# Antibody changes against a Parvarchaeum MIP18 family-like domain-containing protein

Target (residues written without a prefix): MEIKVKEEDVIKGLKQCYDPEIPANIYDLGLVYKIEINGTEVNIVMTLTSPFCPVTDYLVEDIRGKVMDFSGATKVNIDITFDPPWTKDNMTDEARAELGI

Starting antibody Fv (heavy chain H:, light chain L:, each numbered sequentially): VH: EVQLQESGPSLVKPSQTLSLTCSVTGDSVSNNLWSWIRKFPGNKLEYMGYISPRGTTLYHPSLKSRISITRDTSKNQHYLQLSSVTTEDTATYYCANIPEFYWGEGTLVTVSA VL: DIVLTQSPATLSVTPGDSVSLSCRASQSVHTDLHWYQQKSHESPRLLIKYASTLQSGIPSRFSGSGSGTDFTLSINSVETEDFGMYFCQQFTFLGATFGGGTKLEIK

This is the structural model for those sequences.
């Protein structure tokens, strides 16, 4: 049978990716706006904590690799947007607790 | 089925520039972080740096003044240049893509007068 | 700069023994810690990625555990083909580093 990509496994992969400035994973930071799964292809709409992040290329490739590894996706497309802009209010309670805020 | 192959001279004289090519099949050099790593005599591994899909580079601080990683997307190759080599640069050089963990076979480069 | 310290430097065992290899990071790398095997005259072979995920094609006698700063590679019932060097490696936005290696050798 064909491998089916599950959103929960995509999220597992996203939780392995950390923001370079804030020591919390990108999913719990609220940086991921949309996950769309089409067969084995995953499309992710997300933002960054800053539009001028100097390691954006590292982060995008880290996300792609981990989502593929944890979910079995054969293609991962990442669309970076700043609309709406990210704020600290986007964080989950887990992220706030981990950061001590 | 990504395959990487290093090529270049096996002997370089001190003070010259070491130049190596990594040829990639099964993926595009525009799609990943393409890295160079070397193994010294005595089995110590050193990460040298990468070039990103947008052409941005990151280099090991100890090599920053001497290293250049570039690419040619039409040939699907990326390149290492290390200037002003000494005998301490003798090593086996590997190209790799770290997020997907593919490695080339490696090429031994000896720096000797 | 993130330093990875591997211990022991050498581990002498007989086939059939079970062993654990240690890697300690100088600061948290979360789960971005990977394990490689390297035999003489070969390229490094990835065994475990992201601390605990077994790479496709690697025997199930290999396993990894840990997060943050303390990581372990375990080999259940060492086989003769397992002798060689083992390296841990981290790769984060700060770049990559490798541990100094553990040599697994026949007693």
């Amino acid at each position: 049978m064909e491998i089916k990509v599950k959103e929960e496994d995509v999220i597992k992969g996203l939780k392995q990716c950390y923001d370079p400035e804030i020591p919390a994973n990108i999913y719990d930071l609220g940086l991921v706006y949309k996950i769309e799964i089409n067969g084995t292809e995953v499309n992710i709409v997300m933002t960054l904590t800053s539009p001028f992040c100097p390691v954006t290329d590292y982060l995008v490739e880290d996300i792609r690799g981990k989502v593929m590894d944890f979910s079995g996706a054969t293609k991962v497309n990442i669309d970076i947007t700043f609309d709406p802009p990210w704020t600290k209010d986007n964080m989950t309670d887990e992220a706030r607790a981990e950061l001590g805020i | 089925e990504v395959q990487l192959q290093e090529s270049g001279p096996s002997l370089v004289k001190p003070s010259q520039t070491l130049s190596l090519t990594c040829s990639v099949t099964g993926d595009s050099v525009s799609n990943n972080l393409w890295s160079w790593i070397r193994k010294f005599p005595g089995n110590k591994l050193e990460y040298m740096g990468y070039i990103s899909p947008r052409g941005t580079t990151l280099y090991h601080p100890s090599l920053k003044s001497r290293i250049s990683i570039t690419r040619d997307t039409s040939k699907n190759q990326h390149y290492l240049q290390l200037s002003s080599v000494t005998t301490e640069d003798t090593a086996t050089y590997y190209c790799a893509n770290i997020p997907e963990f593919y490695w080339g076979e490696g090429t031994l480069v000896t720096v000797s007068a | 700069d993130i330093v990875l310290t591997q211990s022991p430097a050498t581990l002498s065992v007989t086939p059939g023994d079970s062993v654990s290899l240690s890697c300690r990071a100088s600061q948290s790398v979360h789960t971005d810690l990977h394990w490689y095997q390297q035999k003489s005259h070969e390229s490094p072979r990835l065994l475990i990625k992201y601390a605990s995920t077994l790479q496709s094609g690697i025997p199930s006698r290999f396993s990894g555990s840990g997060s943050g700063t303390d990581f372990t590679l375990s080999i259940n019932s060492v086989e003769t083909e397992d002798f060689g060097m083992y390296f841990c490696q981290q790769f984060t936005f700060l770049g990559a580093t490798f541990g100094g290696g553990t040599k697994l050798e026949i007693k």

All structures here are modeled, so every binding effect is a prediction rather than a measurement.

## H:N31T + H:S52Q + L:Y50H + L:F93W

Is this mutant likely to bind more strongly than the starting design, the first reference?

Result: No, it is probably neutral, and the reference stays. The antibody adopts a different pose. H:Thr31 gains a backbone hydrogen bond with Lys12, and H:Gln52 bonds to Asp69 where serine bonded to Asp57. L:His50 meets Tyr18 instead of Lys66, Asp69 and Phe70, while L:Trp93 keeps Tyr58 but trades Pro20 and Val55 for Glu61 and Asp62.

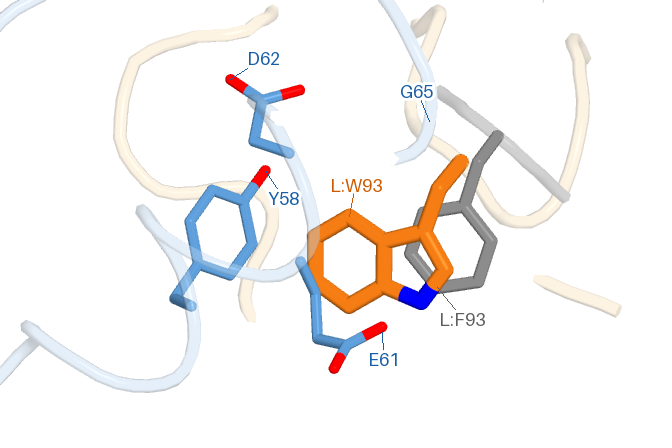
L:F93W near Tyr58, Glu61 and Asp62, with the old binder laid onto the new pose, old side chain gray, new orange and target blue. Here and below, any dashes link polar atoms that lie close in one sampled model; the text follows the consensus of the predictions, so the two can differ.

## H:S52K + H:P99E

If these changes go in, does predicted binding go down?

Result: Yes, it drops steeply, and no reliable pose emerges. Lysine may be too long to replace the CDR-H2 serine's hydrogen bond to Asp57. In CDR-H3, glutamate puts negative charge where proline grazed the acidic Glu61.

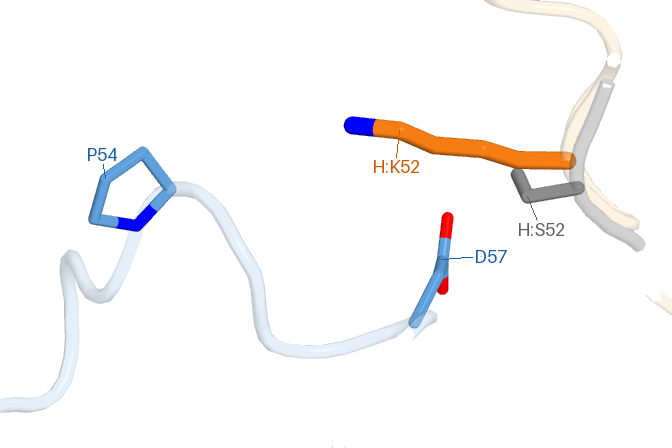
H:S52K near Pro54 and Asp57, laid onto the reference pose.

## H:P53I + L:T31S + L:K49R

Would you expect this mutant to engage the target better?

Result: No, engagement should suffer greatly. In the reference, H:Pro53 rests against Glu61, L:Thr31 hydrogen-bonds to Gln16, and framework L:Lys49 forms a salt bridge with Asp69. The mutant's pose is too uncertain to reveal which change matters.

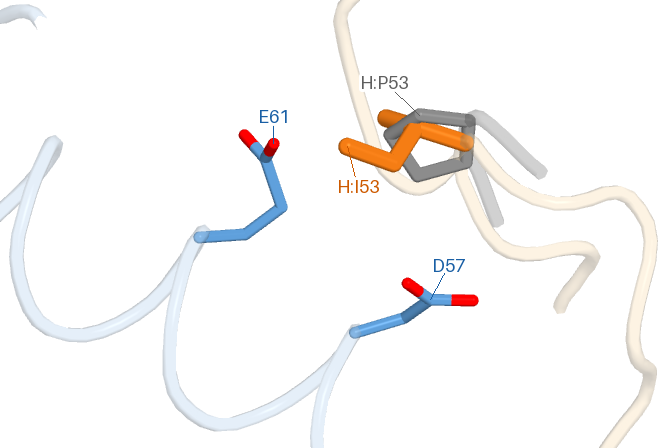
H:P53I near Asp57 and Glu61, laid onto the reference pose.

## H:R54S + L:D32S + L:Y50P + L:T92R

Would these changes be a gain or a loss for predicted binding?

Result: A large loss, with no dependable pose. The serines cannot reproduce the salt bridges from H:Arg54 to Asp57 and L:Asp32 to Lys66, and proline removes the aromatic ring covering Lys66, Asp69 and Phe70. L:Arg92 adds bulk where threonine skimmed Tyr58. Any of these could contribute.

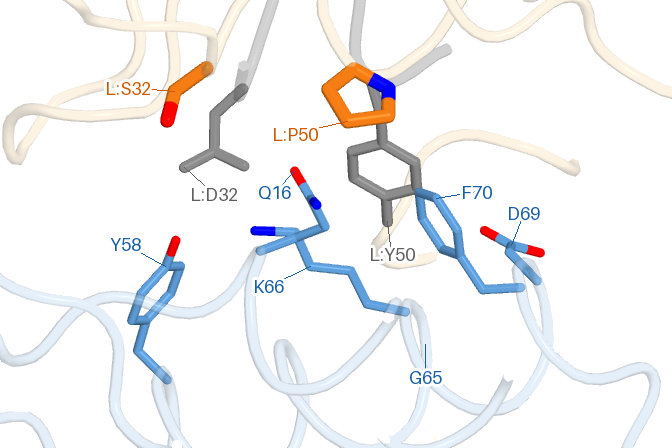
L:Y50P + L:D32S near Lys66, Asp69 and Phe70, laid onto the reference pose.

## H:N32R + H:E100R

Compared with the reference, does this mutant have improved predicted binding?

Result: Yes, it improves, and this becomes the reference. In CDR-H3, H:Glu100 only brushed Arg64 and Met68. Arginine lies along Met68, hydrogen-bonds to the Gly65 backbone and forms a salt bridge with Asp69, a plausible source of the gain. H:Arg32 in CDR-H1 presses against Arg64 despite their shared charge. At Asp57, H:Arg54 gains a backbone hydrogen bond while H:Thr56 loses its bond.

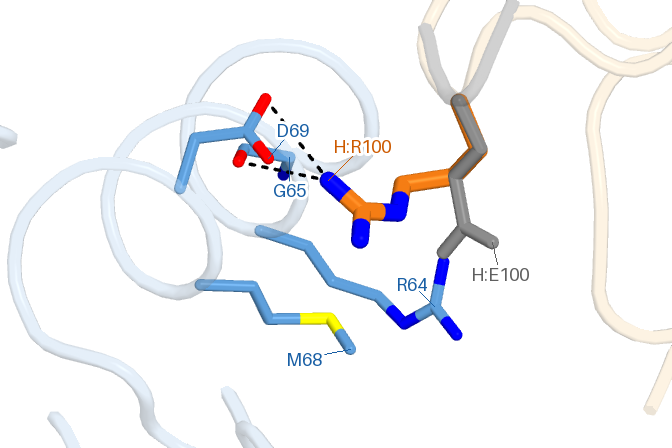
H:E100R with Arg64, Gly65, Met68 and Asp69.

## H:R54S + L:H30Q + L:T92L

What is the likely effect of these changes?

Result: Likely a large loss in binding, with no trustworthy pose. Serine again removes the charge facing Asp57, a likely cost. Glutamine also replaces the histidine ring against Tyr18, and leucine replaces a threonine that hardly reaches Tyr58, so the cause is not isolated.

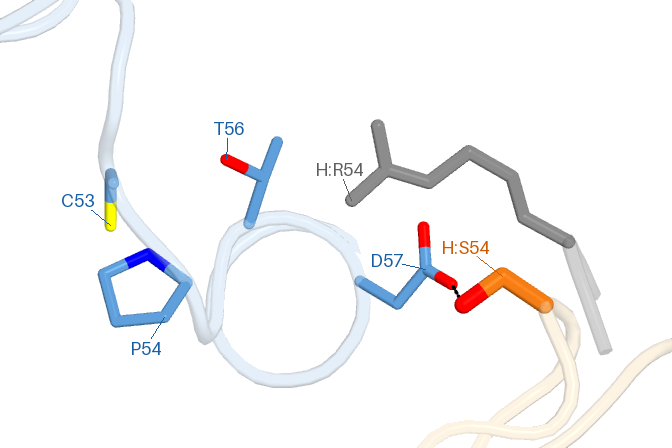
H:R54S with Pro54, Thr56 and Asp57.

## H:D27S + H:Y50W + H:R100S + L:D32E

Is this combination likely to strengthen binding?

Result: No, it probably weakens it greatly. H:Ser100 gives up arginine's hold on Gly65, Met68 and Asp69, the clearest suspect. H:Trp50 makes fuller contact with Tyr58, but that does not rescue the mutant. L:Glu32, like aspartate, pairs with Lys66 while sitting near the negative Asp62, and H:27 stays off the target.

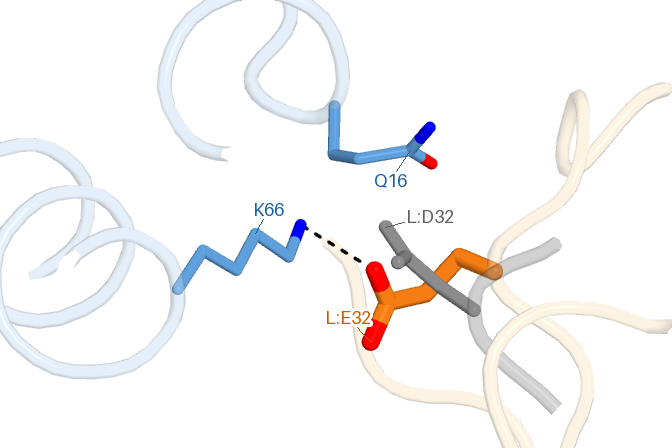
L:D32E with Gln16 and Lys66.

## H:P53S + H:P99F + L:D32N + L:F91Y

With these changes, does predicted binding go down?

Result: No, it goes up, and this becomes the reference. H:Phe99 spreads over helical residues Tyr58, Glu61 and Asp62, where proline made only glancing contact. In CDR-L3, L:Tyr91 stays against Tyr58 and adds a hydrogen bond to Asp62. Neutral L:Asn32 sacrifices the Lys66 salt bridge but removes a negative charge near Asp62. H:Ser53 loses proline's contact with Asp57. A better fit around Asp62 may explain the combined gain.

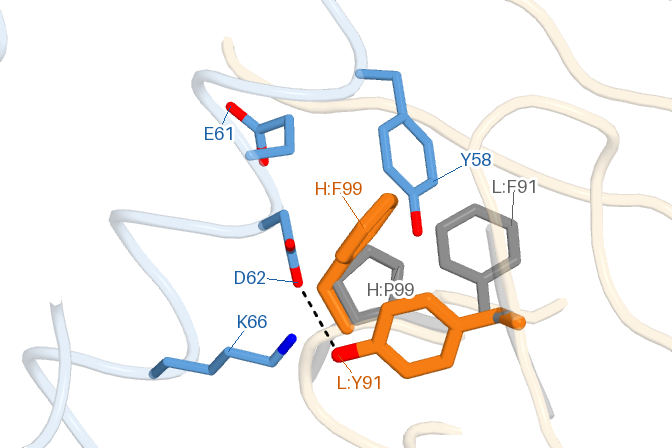
H:P99F + L:F91Y with Tyr58, Glu61, Asp62 and Lys66.

## H:T56V + H:F99V + H:R100F + L:T92N

Would you expect these changes to help the antibody engage the target?

Result: No, predicted engagement seems unaffected, and the reference stays. H:Phe100 loses the Asp69 salt bridge but covers Glu61, Arg64, Gly65 and Met68. H:Val99 keeps Glu61 and Asp62 while losing Tyr58, L:Asn92 loses a backbone hydrogen bond with Tyr58, and H:Val56 remains marginal. Broader packing, plus new hydrogen bonds from H:Leu33 and H:Asn97 to Glu61, may offset the losses.

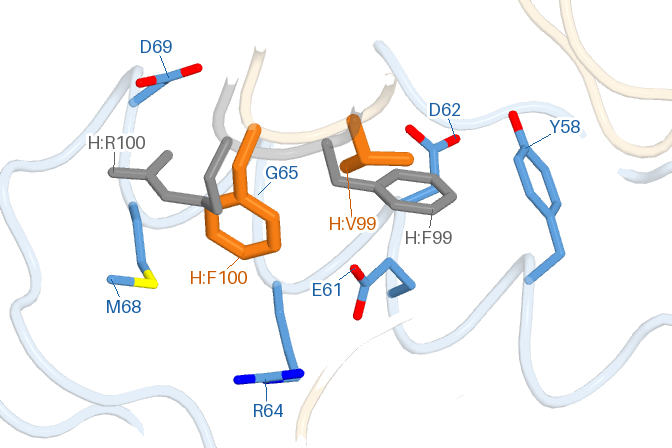
H:R100F + H:F99V with Tyr58, Glu61, Asp62, Met68 and Asp69.

## H:R32Y + H:R100H

Would this pair be a gain or a loss for predicted binding?

Result: A loss. The shorter, mostly uncharged H:His100 keeps Met68 but loses the bonds to Gly65 and Asp69. H:Tyr32 removes the positive charge beside Arg64 yet only grazes Glu61, apparently too little compensation.

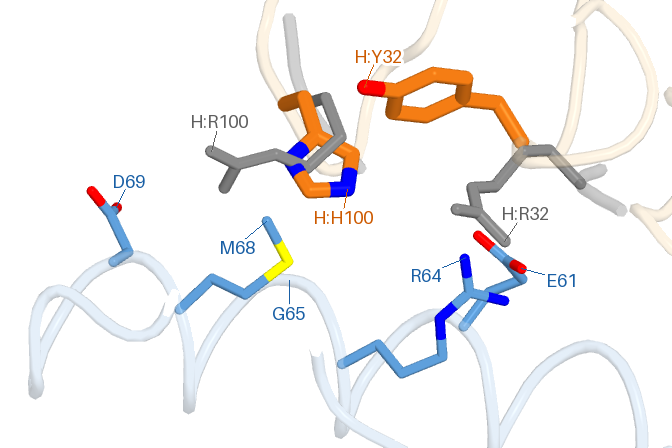
H:R100H + H:R32Y with Glu61, Arg64, Met68 and Asp69.

## H:R54F + H:R100Q

Does this mutant improve on the reference's predicted binding?

Result: No, it declines sharply. H:Phe54 still touches Asp57 but cannot form a salt bridge. H:Gln100 just skims Gly65, offering neither arginine's charge nor phenylalanine's broad surface. Losing the charge pairs at both ends of this helical stretch probably outweighs H:Thr56 regaining its bond to Asp57.

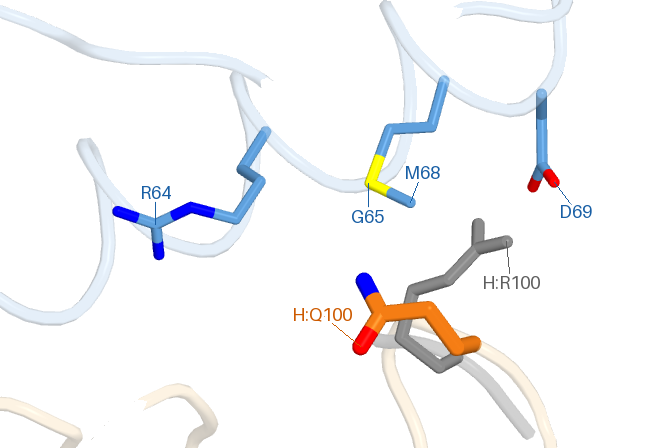
H:R100Q with Gly65, Met68 and Asp69.

## H:R32N + H:F99Y

What is the likely effect of this pair?

Result: Likely a large loss in binding. H:Tyr99 touches the same residues as phenylalanine, and H:Asn32 removes the charge near Arg64 while brushing Glu61. However, the unchanged H:Arg100 loses its bonds to Gly65 and Asp69. Either change may be disturbing how CDR-H3 sits.

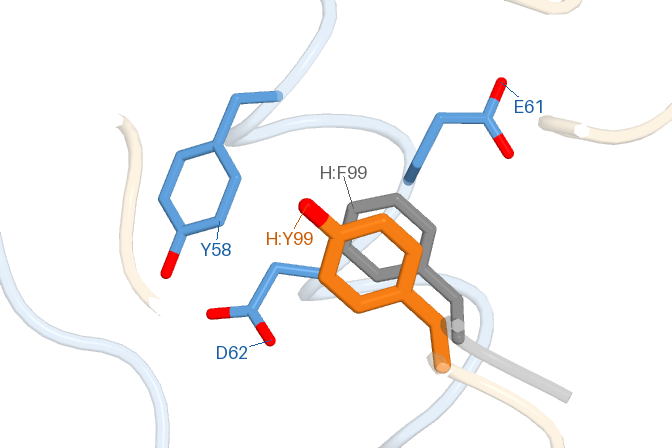
H:F99Y with Tyr58, Glu61 and Asp62.

## H:L33Y + L:F93R

Are these changes likely to strengthen binding?

Result: No, they probably weaken it. H:Tyr33 extends beyond leucine's Glu61 contact to Asp57 and Tyr58, bonding to the Tyr58 backbone, but H:Ser52 loses its hold on Asp57, perhaps through crowding. L:Arg93 loses Pro20 and sets a charge against Val55 and Tyr58, a largely nonpolar surface.

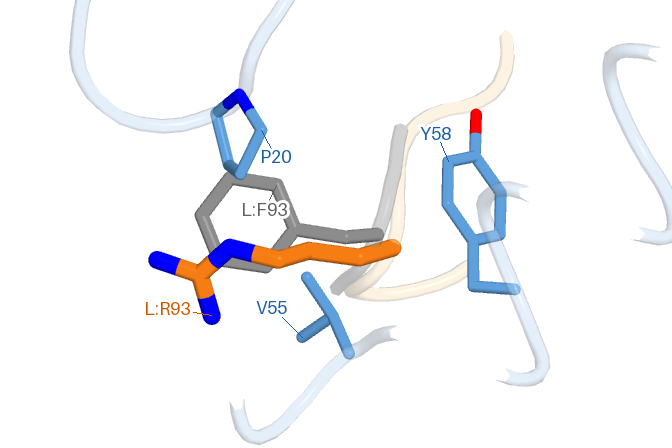
L:F93R with Pro20, Val55 and Tyr58.

## H:F99Y + L:Y91Q

If this pair goes in, does predicted binding go down?

Result: Yes, it drops steeply. L:Gln91 loses tyrosine's hydrogen bond to Asp62 and most of its contact with Tyr58, and H:Tyr99 no longer reaches Asp62. Both mutants carrying H:Tyr99 fare poorly, suggesting its hydroxyl is unwelcome, though neither tests it alone.

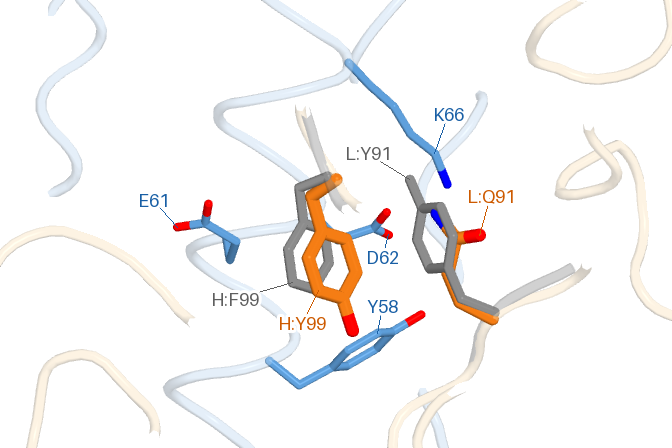
H:F99Y + L:Y91Q with Tyr58, Glu61 and Asp62.

## H:S53Y + L:Y50E

Would you expect this pair to help engagement?

Result: No, it should hinder it greatly. In CDR-L2, L:Tyr50 covered Lys66, Asp69 and Phe70 and hydrogen-bonded to Asp69. Glutamate scarcely reaches Lys66 and may be repelled by Asp69. H:Tyr53, unlike serine, bonds to Asp57 and touches Val60, apparently without making up the difference.

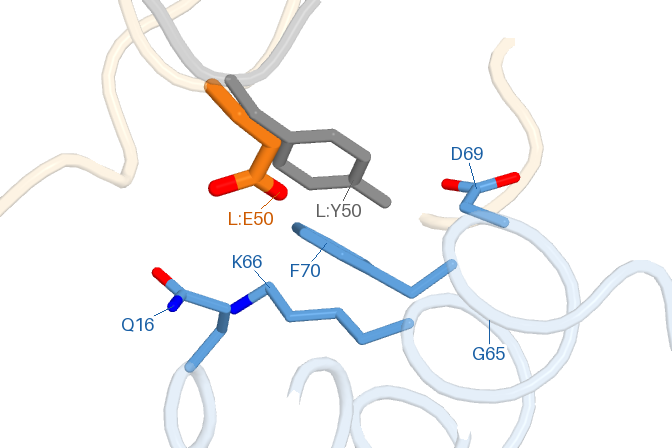
L:Y50E with Lys66, Asp69 and Phe70.

## L:H30K + L:T53I + L:G95P

Would these changes be a gain or a loss for predicted binding?

Result: A gain, and this becomes the reference. L:Lys30 in CDR-L1 keeps the Tyr18 contact and adds a salt bridge to Glu98. L:Ile53 puts a hydrophobic side chain against Phe70, which threonine did not engage. L:Pro95 stays off the target but may stiffen CDR-L3. Elsewhere, H:Ile98 meets Tyr58 and L:Asn32 bonds to the Gln16 backbone, while L:Tyr91 loses its Asp62 bond and its packing against Tyr58. No single change can take the credit.

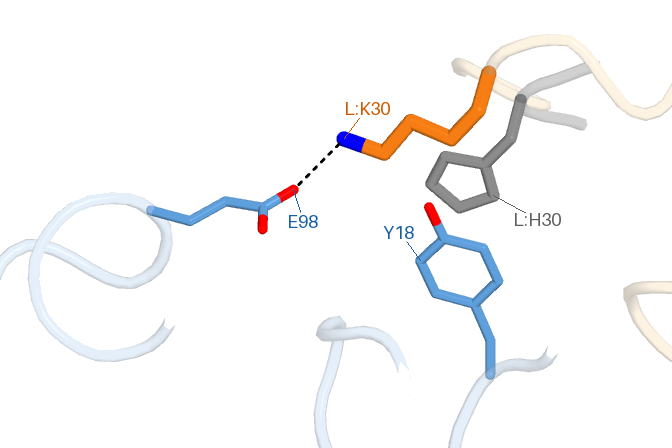
L:H30K with Tyr18 and Glu98.

## H:L58Y + L:K30H + L:Y91F + L:T92L

Against the reference, is predicted binding improved in this mutant?

Result: No, it is on a par, and the reference stays. L:His30 trades the Glu98 salt bridge for a hydrogen bond to Tyr18. L:Leu92 gives up threonine's bond to Lys66 and leans on Tyr18, while L:Phe91 loses Lys66 but keeps its backbone bond with Tyr58. H:Tyr58 loses leucine's faint Val55 contact. The exchanges appear to balance.

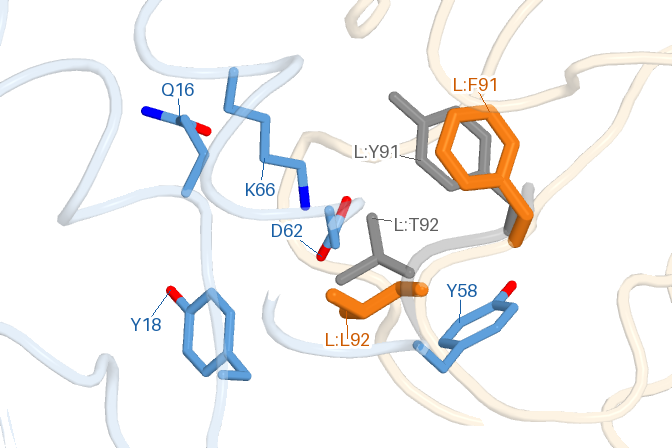
L:T92L + L:Y91F with Tyr18, Tyr58 and Lys66.

## What this target wants

The best design carries H:N32R + H:P53S + H:P99F + H:E100R + L:H30K + L:D32N + L:T53I + L:F91Y + L:G95P. It is predicted to bind far better than the start, with a confidently modeled interface.

Its sequence: VH: EVQLQESGPSLVKPSQTLSLTCSVTGDSVSNRLWSWIRKFPGNKLEYMGYISSRGTTLYHPSLKSRISITRDTSKNQHYLQLSSVTTEDTATYYCANIFRFYWGEGTLVTVSA VL: DIVLTQSPATLSVTPGDSVSLSCRASQSVKTNLHWYQQKSHESPRLLIKYASILQSGIPSRFSGSGSGTDFTLSINSVETEDFGMYFCQQYTFLPATFGGGTKLEIK

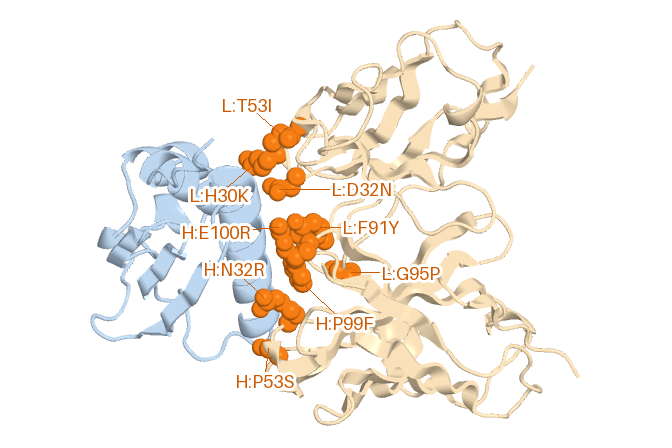
The whole final complex, target pale blue and binder pale orange, with side chains that differ from the start as orange spheres.

Because the changes come in groups, preferences at single positions are inferences. The predictions favor polar anchors at both ends of the helical stretch from Asp57 to Phe70. H:Arg54, H:Ser52 and H:Thr56 hold Asp57, while H:Arg100 and L:Lys49 pair with Asp69. Phenylalanine at H:100 is tolerated in one combination, apparently by substituting packing for charge. H:Arg32 is also favored, although its contacts do not explain why.

Around these anchors, the predictions favor nonpolar and aromatic surfaces: H:Phe99 (or possibly valine) over Glu61 and Asp62, H:Leu33 and an aromatic L:91 near Tyr58, L:Tyr50 across Lys66, Asp69 and Phe70, and L:Ile53 against Phe70. Lysine or histidine at L:30 and phenylalanine at L:93 serve the Tyr18 loop, and neutral L:Asn32 bonds to Gln16 and Lys66.

They disfavor removing H:Arg54, placing serine, glutamine or histidine at H:100, tyrosine at H:99 or glutamine at L:91, and replacing L:Tyr50 with proline or glutamate. Negative charge near Glu61, Asp62 or Asp69 also looks best avoided.